# Changes to a minibinder for ribonuclease P protein

The target is the ribonuclease P protein component from Cytophagales.

Target sequence: MKQTFTKSERLCSKKTIGQLFQKGSATTRTFYLFPFRLLYRTDADRTDPLPAILITVSSRNFKKAVDRNLIRRRVREAYRLNKSLLFGTPEKPKQPPSYIVFLYTAREKISFEEIEKSMKLALGRV

Starting binder: SSSSSGKPTEEMIKEFIKIMKRYLEVAEEAEEEISEDLDILFTFFFEVIVQAYNRSDAEEFQELVDEFEDVVDSLEEELEEEQQ

Folding the sequences together gives this model.
Amino acid sequence: MKQTFTKSERLCSKKTIGQLFQKGSATTRTFYLFPFRLLYRTDADRTDPLPAILITVSSRNFKKAVDRNLIRRRVREAYRLNKSLLFGTPEKPKQPPSYIVFLYTAREKISFEEIEKSMKLALGRV
Amino acid sequence: SSSSSGKPTEEMIKEFIKIMKRYLEVAEEAEEEISEDLDILFTFFFEVIVQAYNRSDAEEFQELVDEFEDVVDSLEEELEEEQQ
């Protein structure tokens, strides 16, 4: 059952935004790796072994919903096939982050093969 | 390697604030089932943009603000499409 939050409890409120401006500490990390910008972080309270993920595709770059949905499907499939890389290798194990946001920033529809190549590198790096 | 490209200008900060206000409007109008995702996404962008500001990295600040606006544009379009 999903808990409902009041407007005052949401992070987007003006009060919450002012508090975030006051704090200079950084818990969210980001890097660019074509065709993605990745945003990710780990919350100590989250116990799920796999990250929650979000995939966004620019409507400025892709005006047709069918193109945006195609890109989302390709990115989601590349992630699904390679998400085991989040745990590293037997020789060099690692822990995945709690949350990953994939921003697809390219202005072109990239082939699945190229998306998967970059996904593998990104998952090894986060 | 320009980790410090100068302080973001007053105009760049005003632009960021305007984009945040647009995001808040989208989040207010969004369905409950995606509202938590929108809060998380806002927090992530806000933190990395403030990090760039604190490092006096105006170039990175502007890149992140531009990407944030692109996300806001996309969310606004998705809401308009669903209301049709």

All structures and binding outcomes here come from computational prediction, and none from experiment.

## Round 1: p.Glu36Tyr and p.Glu60Asn

This variant is predicted to bind worse than the starting binder, which remains the parent, the best design so far. Tyr36, in binder helix 2, gains a hydrogen bond to target Tyr99, but Asn60, in helix 3, gives up glutamate's salt bridge to target Arg37. The binder also repositions, so the lost charge pair is only one possible cause.

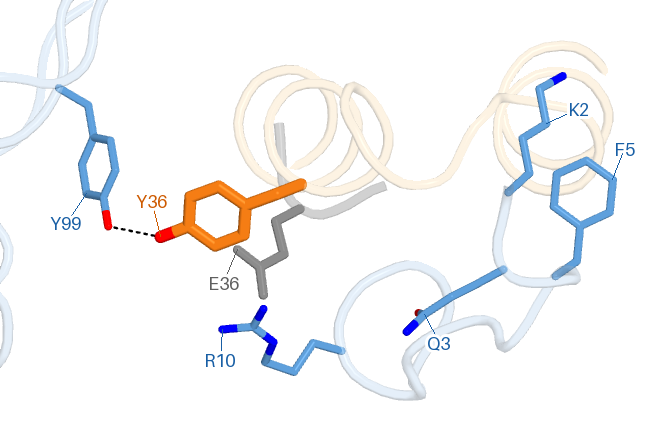
Binder p.Glu36Tyr near target Phe5, Arg10 and Tyr99, with the old side chain gray, the new one orange and target residues blue. The close-ups each come from a single predicted structure, whose polar contacts are dashed; the text follows the consensus of the predictions, so the two can differ.

## Round 2: p.Leu41Met

Predicted binding is about the same, and Leu41 stays. In helix 2, leucine rests against target strand residues Leu54 and Val101. Methionine keeps both and reaches Thr56, suggesting that either hydrophobic side chain suits this patch.

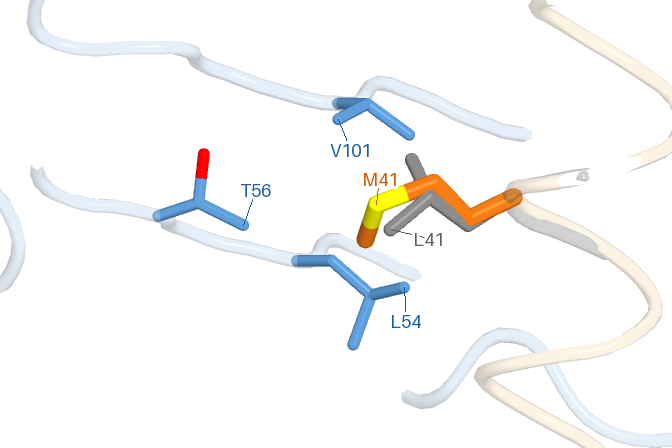
Binder p.Leu41Met with target Leu54, Thr56 and Val101, the old binder overlaid on the new pose.

## Round 3: p.Ser74His

With histidine here, the binder is predicted to bind far worse, and the change is dropped. Ser74, in helix 3, hydrogen-bonds to the backbone and side chain of target loop residue Ser59. The variant cannot be placed reliably, perhaps because a ring is too bulky for so close an approach.

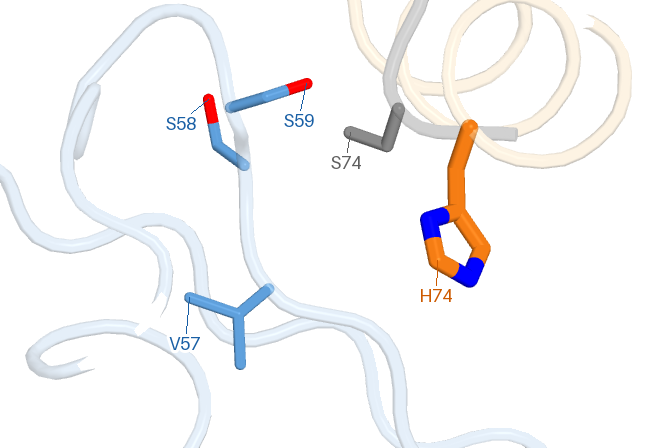
Binder p.Ser74His beside target Val57, Ser58 and Ser59.

## Round 4: p.Glu60Lys and p.Glu78Thr

These helix 3 changes are predicted to bind worse together, so the parent stands. Lys60 puts a positive charge near target Arg37 in place of a salt bridge, and Thr78 loses the bridge to target Arg72. Both plausibly weaken the electrostatic match to this basic surface.

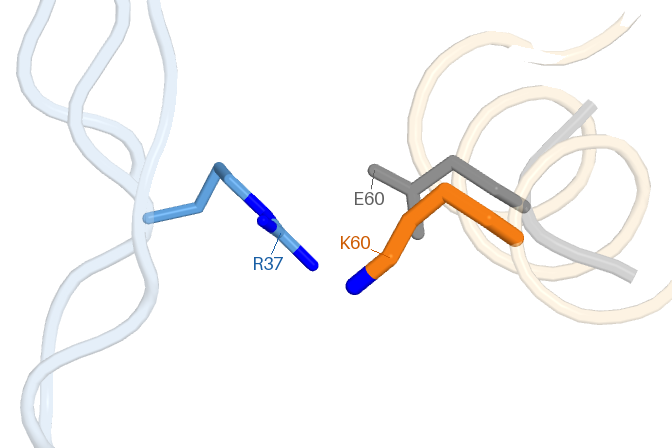
Binder p.Glu60Lys next to target Arg37.

## Round 5: p.Phe46Tyr and p.Ser74Asp

The pair is predicted to bind worse and is set aside. In helix 2, residue 46 moves from target Phe21 to Leu20. Asp74 still hydrogen-bonds to target Ser59, but the binder settles differently, losing its Asp70 hydrogen bond to target Ser58 and its Glu81 salt bridge to target Arg68. Either change could be responsible.

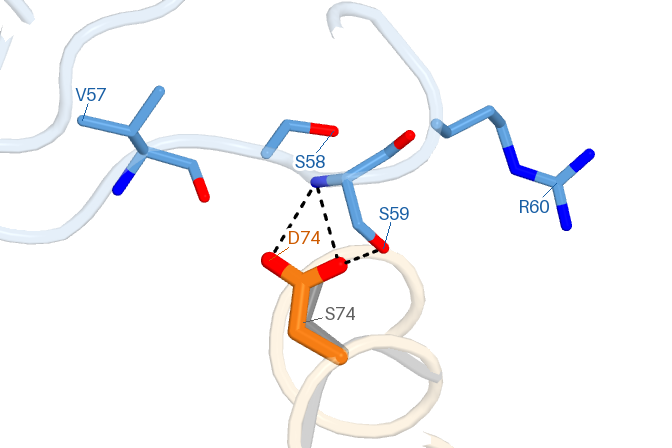
Binder p.Ser74Asp with target Val57 through Arg60, the old binder overlaid on the new pose.

## Round 6: p.Lys21Glu and p.Ser74Thr

This design is predicted to bind better and becomes the parent. Thr74 preserves serine's hydrogen bonds to target Ser59 and adds packing against it, consistent with its extra methyl group. Residue 21, in helix 1, has no lasting target contact in either form, though a negative charge may suit the basic target. Their contributions cannot be separated.

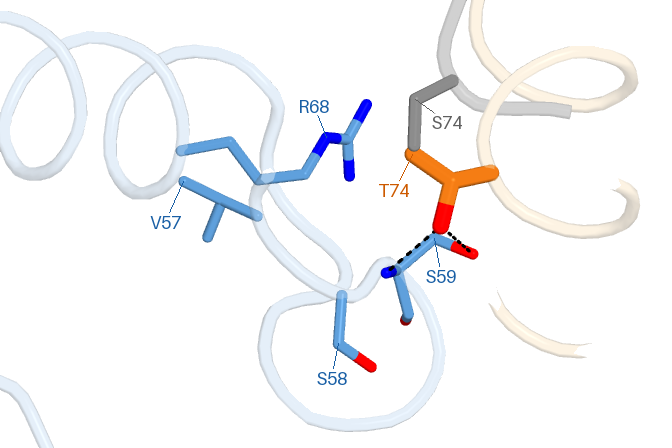
Binder p.Ser74Thr with target Val57, Ser58, Ser59 and Arg68.

## Round 7: p.Ile40Ala, p.Phe44Arg, p.Gln51Ala and p.Glu81Phe

The combination is predicted to bind far worse and is discarded. No dependable complex emerges. In the parent, Ile40 contacts target Tyr99, Phe44 covers the target sheet around Leu39 and Val101, Gln51 hydrogen-bonds to target Thr28's backbone, and Glu81 pairs with target Arg68. Placing arginine on that largely hydrophobic patch, near target Arg41, is one likely problem among several.

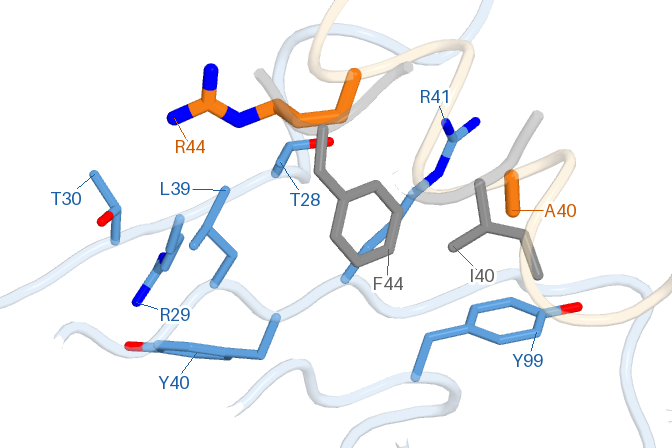
Binder p.Phe44Arg and p.Ile40Ala near target Thr28, Leu39, Arg41 and Tyr99.

## Round 8: p.Phe46Leu, p.Glu47Gln, p.Glu69Leu and p.Glu78Asp

The variant is predicted to bind worse, leaving the parent in place. Leu46 loses phenylalanine's contacts with target Ile17, Leu20 and Phe21. Gln47 retains hydrogen bonds to target Thr28 but reduces the salt bridge with target Arg41 to a hydrogen bond. Leu69 gives up the bridge to target Arg60, while Asp78 keeps those to target Arg68 and Arg72. Lost packing and lost charge may both matter.

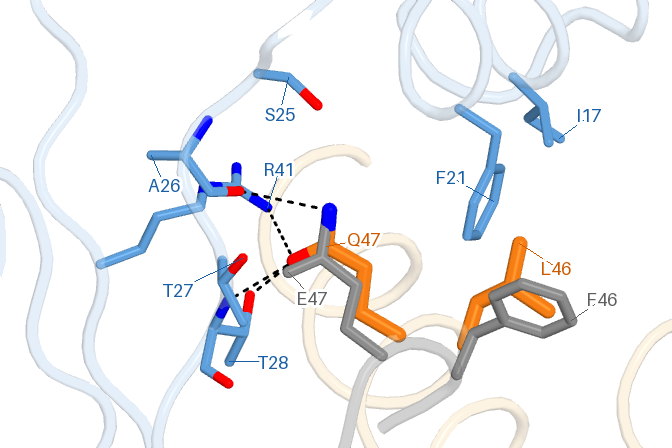
Binder p.Glu47Gln and p.Phe46Leu with target Ile17, Phe21, Thr28 and Arg41.

## Round 9: p.Phe44Met

Methionine alone yields a design predicted to bind far better, and this is the new parent. From the middle of helix 2, Met44 touches the same target residues as phenylalanine: Thr28, Leu39, Tyr40, Arg41, Tyr99 and Val101. The contacts therefore do not explain the gain. A flexible chain may fit this surface more comfortably than a rigid ring.

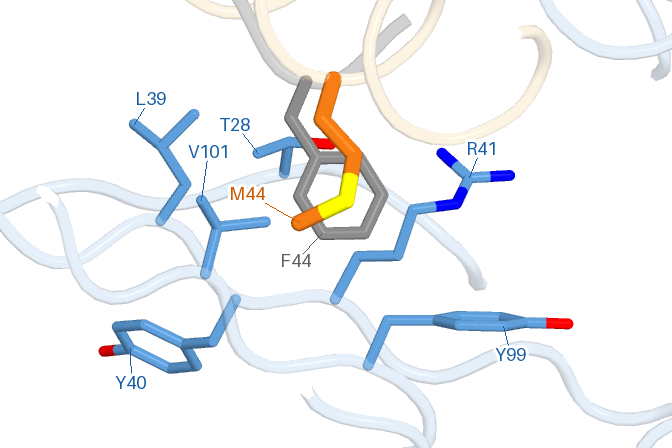
Binder p.Phe44Met among target Thr28, Leu39, Tyr40, Arg41, Tyr99 and Val101.

## Round 10: p.Glu47Gln, p.Leu64Ile, p.Glu69Tyr and p.Val71Phe

This set is predicted to bind worse and is not kept. Gln47 and Tyr69 forfeit salt bridges to target Arg41 and Arg60, and Ile64 has less contact with target Arg37 than leucine does. The binder moves, Phe71 meets target Thr56, and Asp70 gains a bridge to target Arg60, apparently without making up the losses.

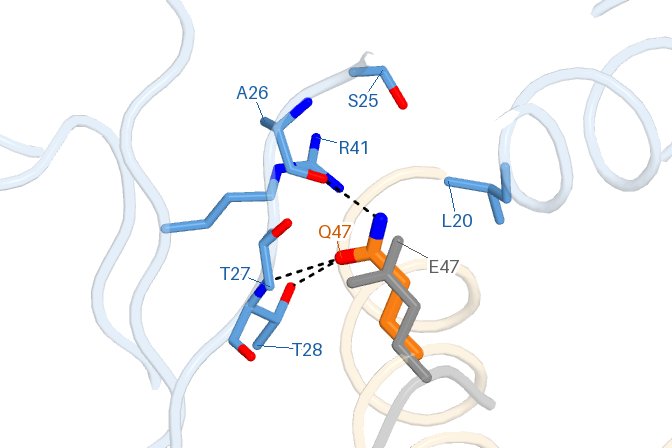
Binder p.Glu47Gln with target Ala26, Thr27, Thr28 and Arg41.

## Round 11: p.Asp39Ala

The change makes little difference to predicted binding, so Asp39 remains. This helix 2 aspartate has no persistent target partner, and alanine only grazes target Leu11. The position seems peripheral.

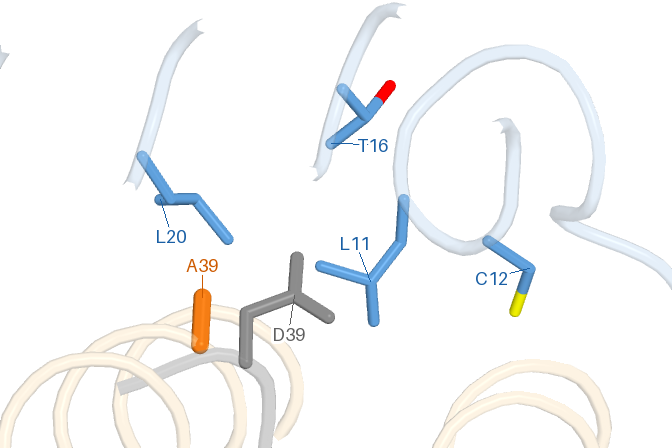
Binder p.Asp39Ala near target Leu11, Cys12, Thr16 and Leu20.

## Round 12: p.Leu41Pro and p.Val48Ala

Together these give a binder predicted to bind far worse, and neither is retained. Pro41 keeps target Leu54 but loses Val101. Ala48 only brushes target Leu39, where valine nestles among Thr28, Thr30 and Leu39. The binder is displaced, and its Glu69 and Asp73 lose their bridges to target Arg60. Thinner packing and a proline distorting helix 2 are both plausible causes.

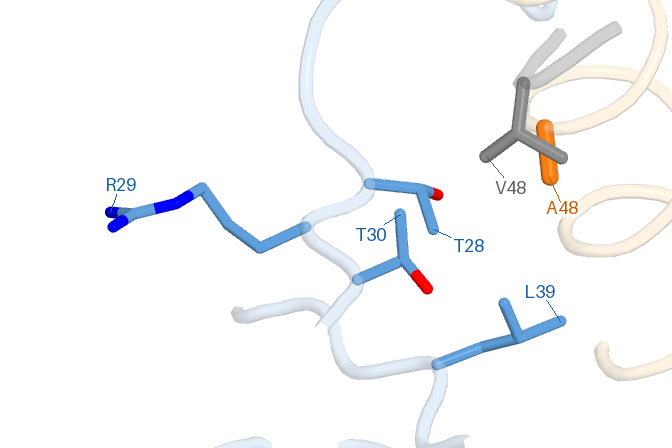
Binder p.Val48Ala facing target Thr28, Arg29, Thr30 and Leu39.

## Round 13: p.Thr43Ile

Isoleucine is predicted to bind about as well as threonine, and the parent is unchanged. Both lie against target helix residue Leu20, so this helix 2 position appears not to need its hydroxyl.

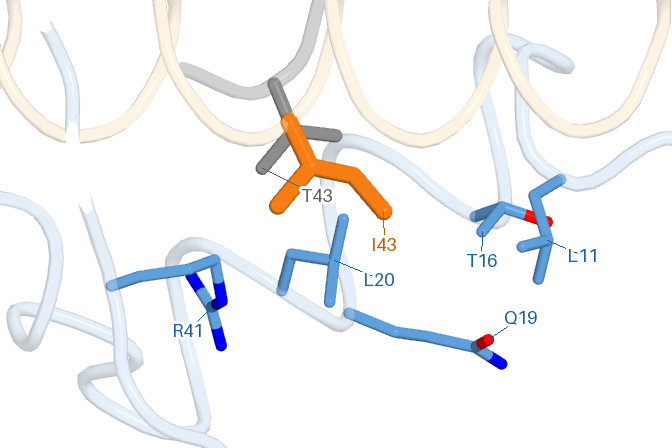
Binder p.Thr43Ile near target Leu11, Thr16, Leu20 and Arg41.

## Round 14: p.Asp39Ile, p.Met44Thr, p.Gln51Leu and p.Glu81Ile

The resulting design is predicted to bind far worse and is dropped. Thr44 keeps target Leu39 and Arg41 but no longer reaches Thr28, Tyr40, Tyr99 or Val101. Leu51 loses the hydrogen bond to target Thr28's backbone, Ile81 loses the bridge to target Arg68, and Ile39 adds only glancing contacts. Threonine is probably too short, though its effect is not isolated.

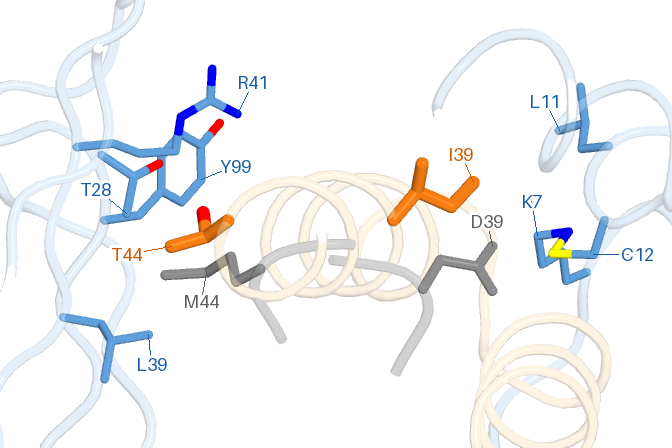
Binder p.Met44Thr and p.Asp39Ile with target Leu11, Thr28, Leu39, Arg41 and Tyr99.

## Round 15: p.Ser35Lys, p.Thr43Ile, p.Phe46Arg and p.Asp70Asn

This variant is predicted to bind better and takes over as parent. The binder adopts a shifted position. Residue 35 stays clear of the target, Ile43 leaves target Leu20 to skim Arg41, and Arg46 lies against target Leu20 as phenylalanine does. In helix 3, Asn70 hydrogen-bonds to target Arg60, whereas aspartate bonds to Ser58. These contacts offer no clear explanation, and no single change can be credited.

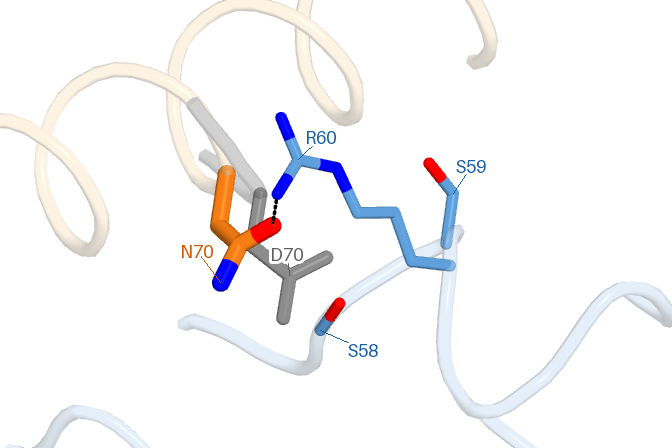
Binder p.Asp70Asn beside target Ser58, Ser59 and Arg60.

## Round 16: p.Leu41Met and p.Glu78Asp

The pair is predicted to bind worse, so Leu41 and Glu78 stay. Met41 still contacts target Leu54 and Val101, and Asp78 still bridges target Arg68 and Arg72, leaving the decline unexplained. Since p.Leu41Met is neutral in an earlier parent, the shorter acid is a tentative suspect.

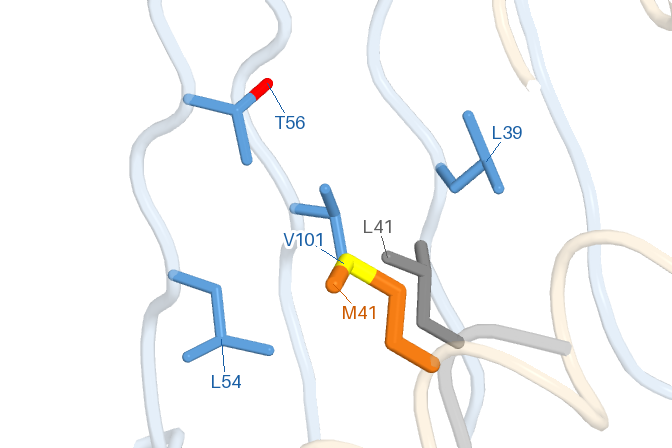
Binder p.Leu41Met with target Leu39, Leu54, Thr56 and Val101.

## Round 17: p.Asp37Lys and p.Asn70Asp

Predicted binding is essentially level with the parent, which is kept. Residue 37, in helix 2, trades a faint contact with target Leu54 for one with Ile53. Asp70 forms a hydrogen bond to target Ser58 and a salt bridge to Arg60. Unless the changes offset each other, position 70 accepts either an acid or an amide.

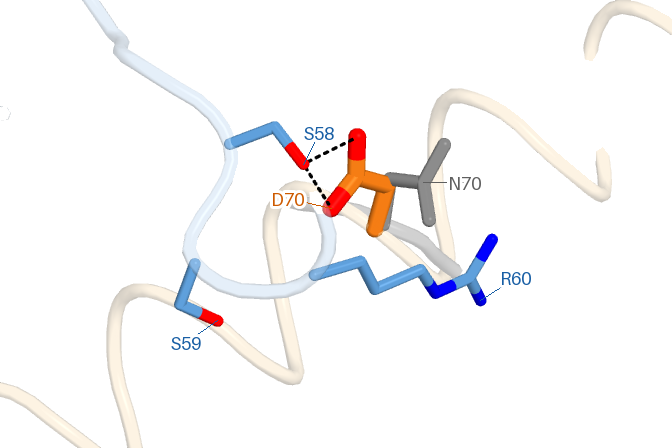
Binder p.Asn70Asp beside target Ser58, Ser59 and Arg60.

## Round 18: p.Asp39Tyr, p.Phe42Tyr, p.Phe45Asp and p.Glu81Trp

This combination is predicted to bind far worse and is discarded. Its placement is too uncertain to assign contacts. In the parent, residues 39 and 42 lack stable target partners, Phe45 sits against target Leu39 and Leu103, and Glu81 pairs with target Arg68. Burying aspartate against those leucines is likely costly, and losing the salt bridge may add to it.

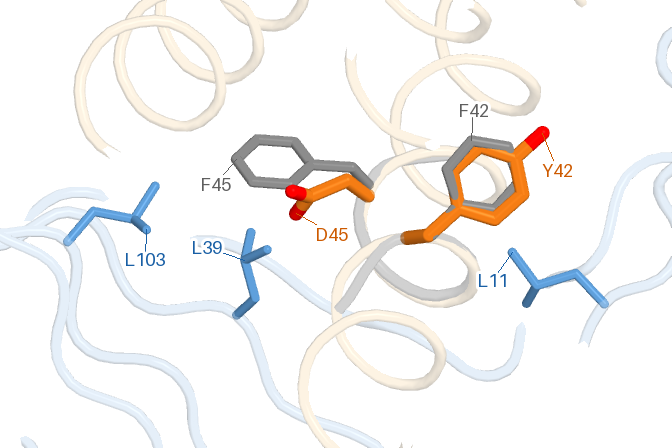
Binder p.Phe45Asp and p.Phe42Tyr near target Leu11, Leu39 and Leu103, the variant overlaid on the earlier design's pose.

## The final design

The best design comes from round 15 and carries p.Lys21Glu, p.Ser35Lys, p.Thr43Ile, p.Phe44Met, p.Phe46Arg, p.Asp70Asn and p.Ser74Thr. It is predicted to bind far better than the starting binder, with a confidently modelled interface.

Final sequence: SSSSSGKPTEEMIKEFIKIMERYLEVAEEAEEEIKEDLDILFIMFREVIVQAYNRSDAEEFQELVDEFENVVDTLEEELEEEQQ

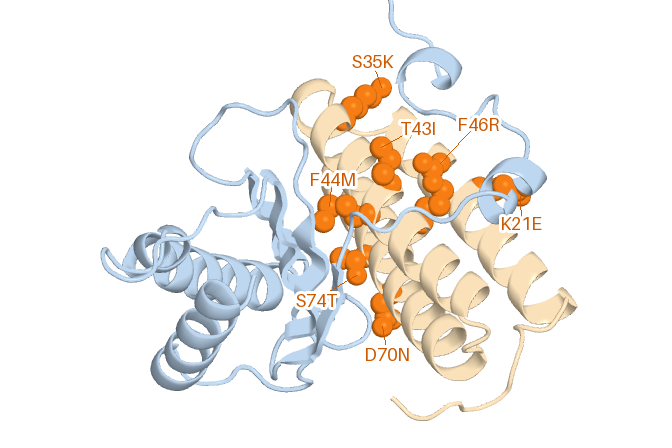
The final complex, with the target pale blue, the binder pale orange and side chains that differ from the start as orange spheres.

## What the target wants

The predictions favor a hydrophobic face on binder helix 2, laid across the target sheet. Methionine at 44 is the best-supported choice, flanked by Ile40, Leu41, Phe45 and Val48. At the edge, Glu47 and Gln51 hydrogen-bond to target Thr28, and Glu47 pairs with target Arg41. Binder Ile13, Phe16, Val50 and Tyr53 also gather around target Phe21, though these positions are untested.

Along helix 3, the predictions favor acids facing arginines: binder Glu60, Glu63 and Glu67 toward target Arg37, Glu69 and Asp73 toward Arg60, and Glu78 and Glu81 toward the helix bearing Arg68 and Arg72. Position 74 suits a small hydroxyl side chain against target Ser59, while 39, 43 and 70 seem more tolerant.

They disfavor histidine at 74 and, on evidence from combined changes, proline in helix 2, charged or shortened side chains in its hydrophobic center, and loss of the glutamates that pair with target arginines.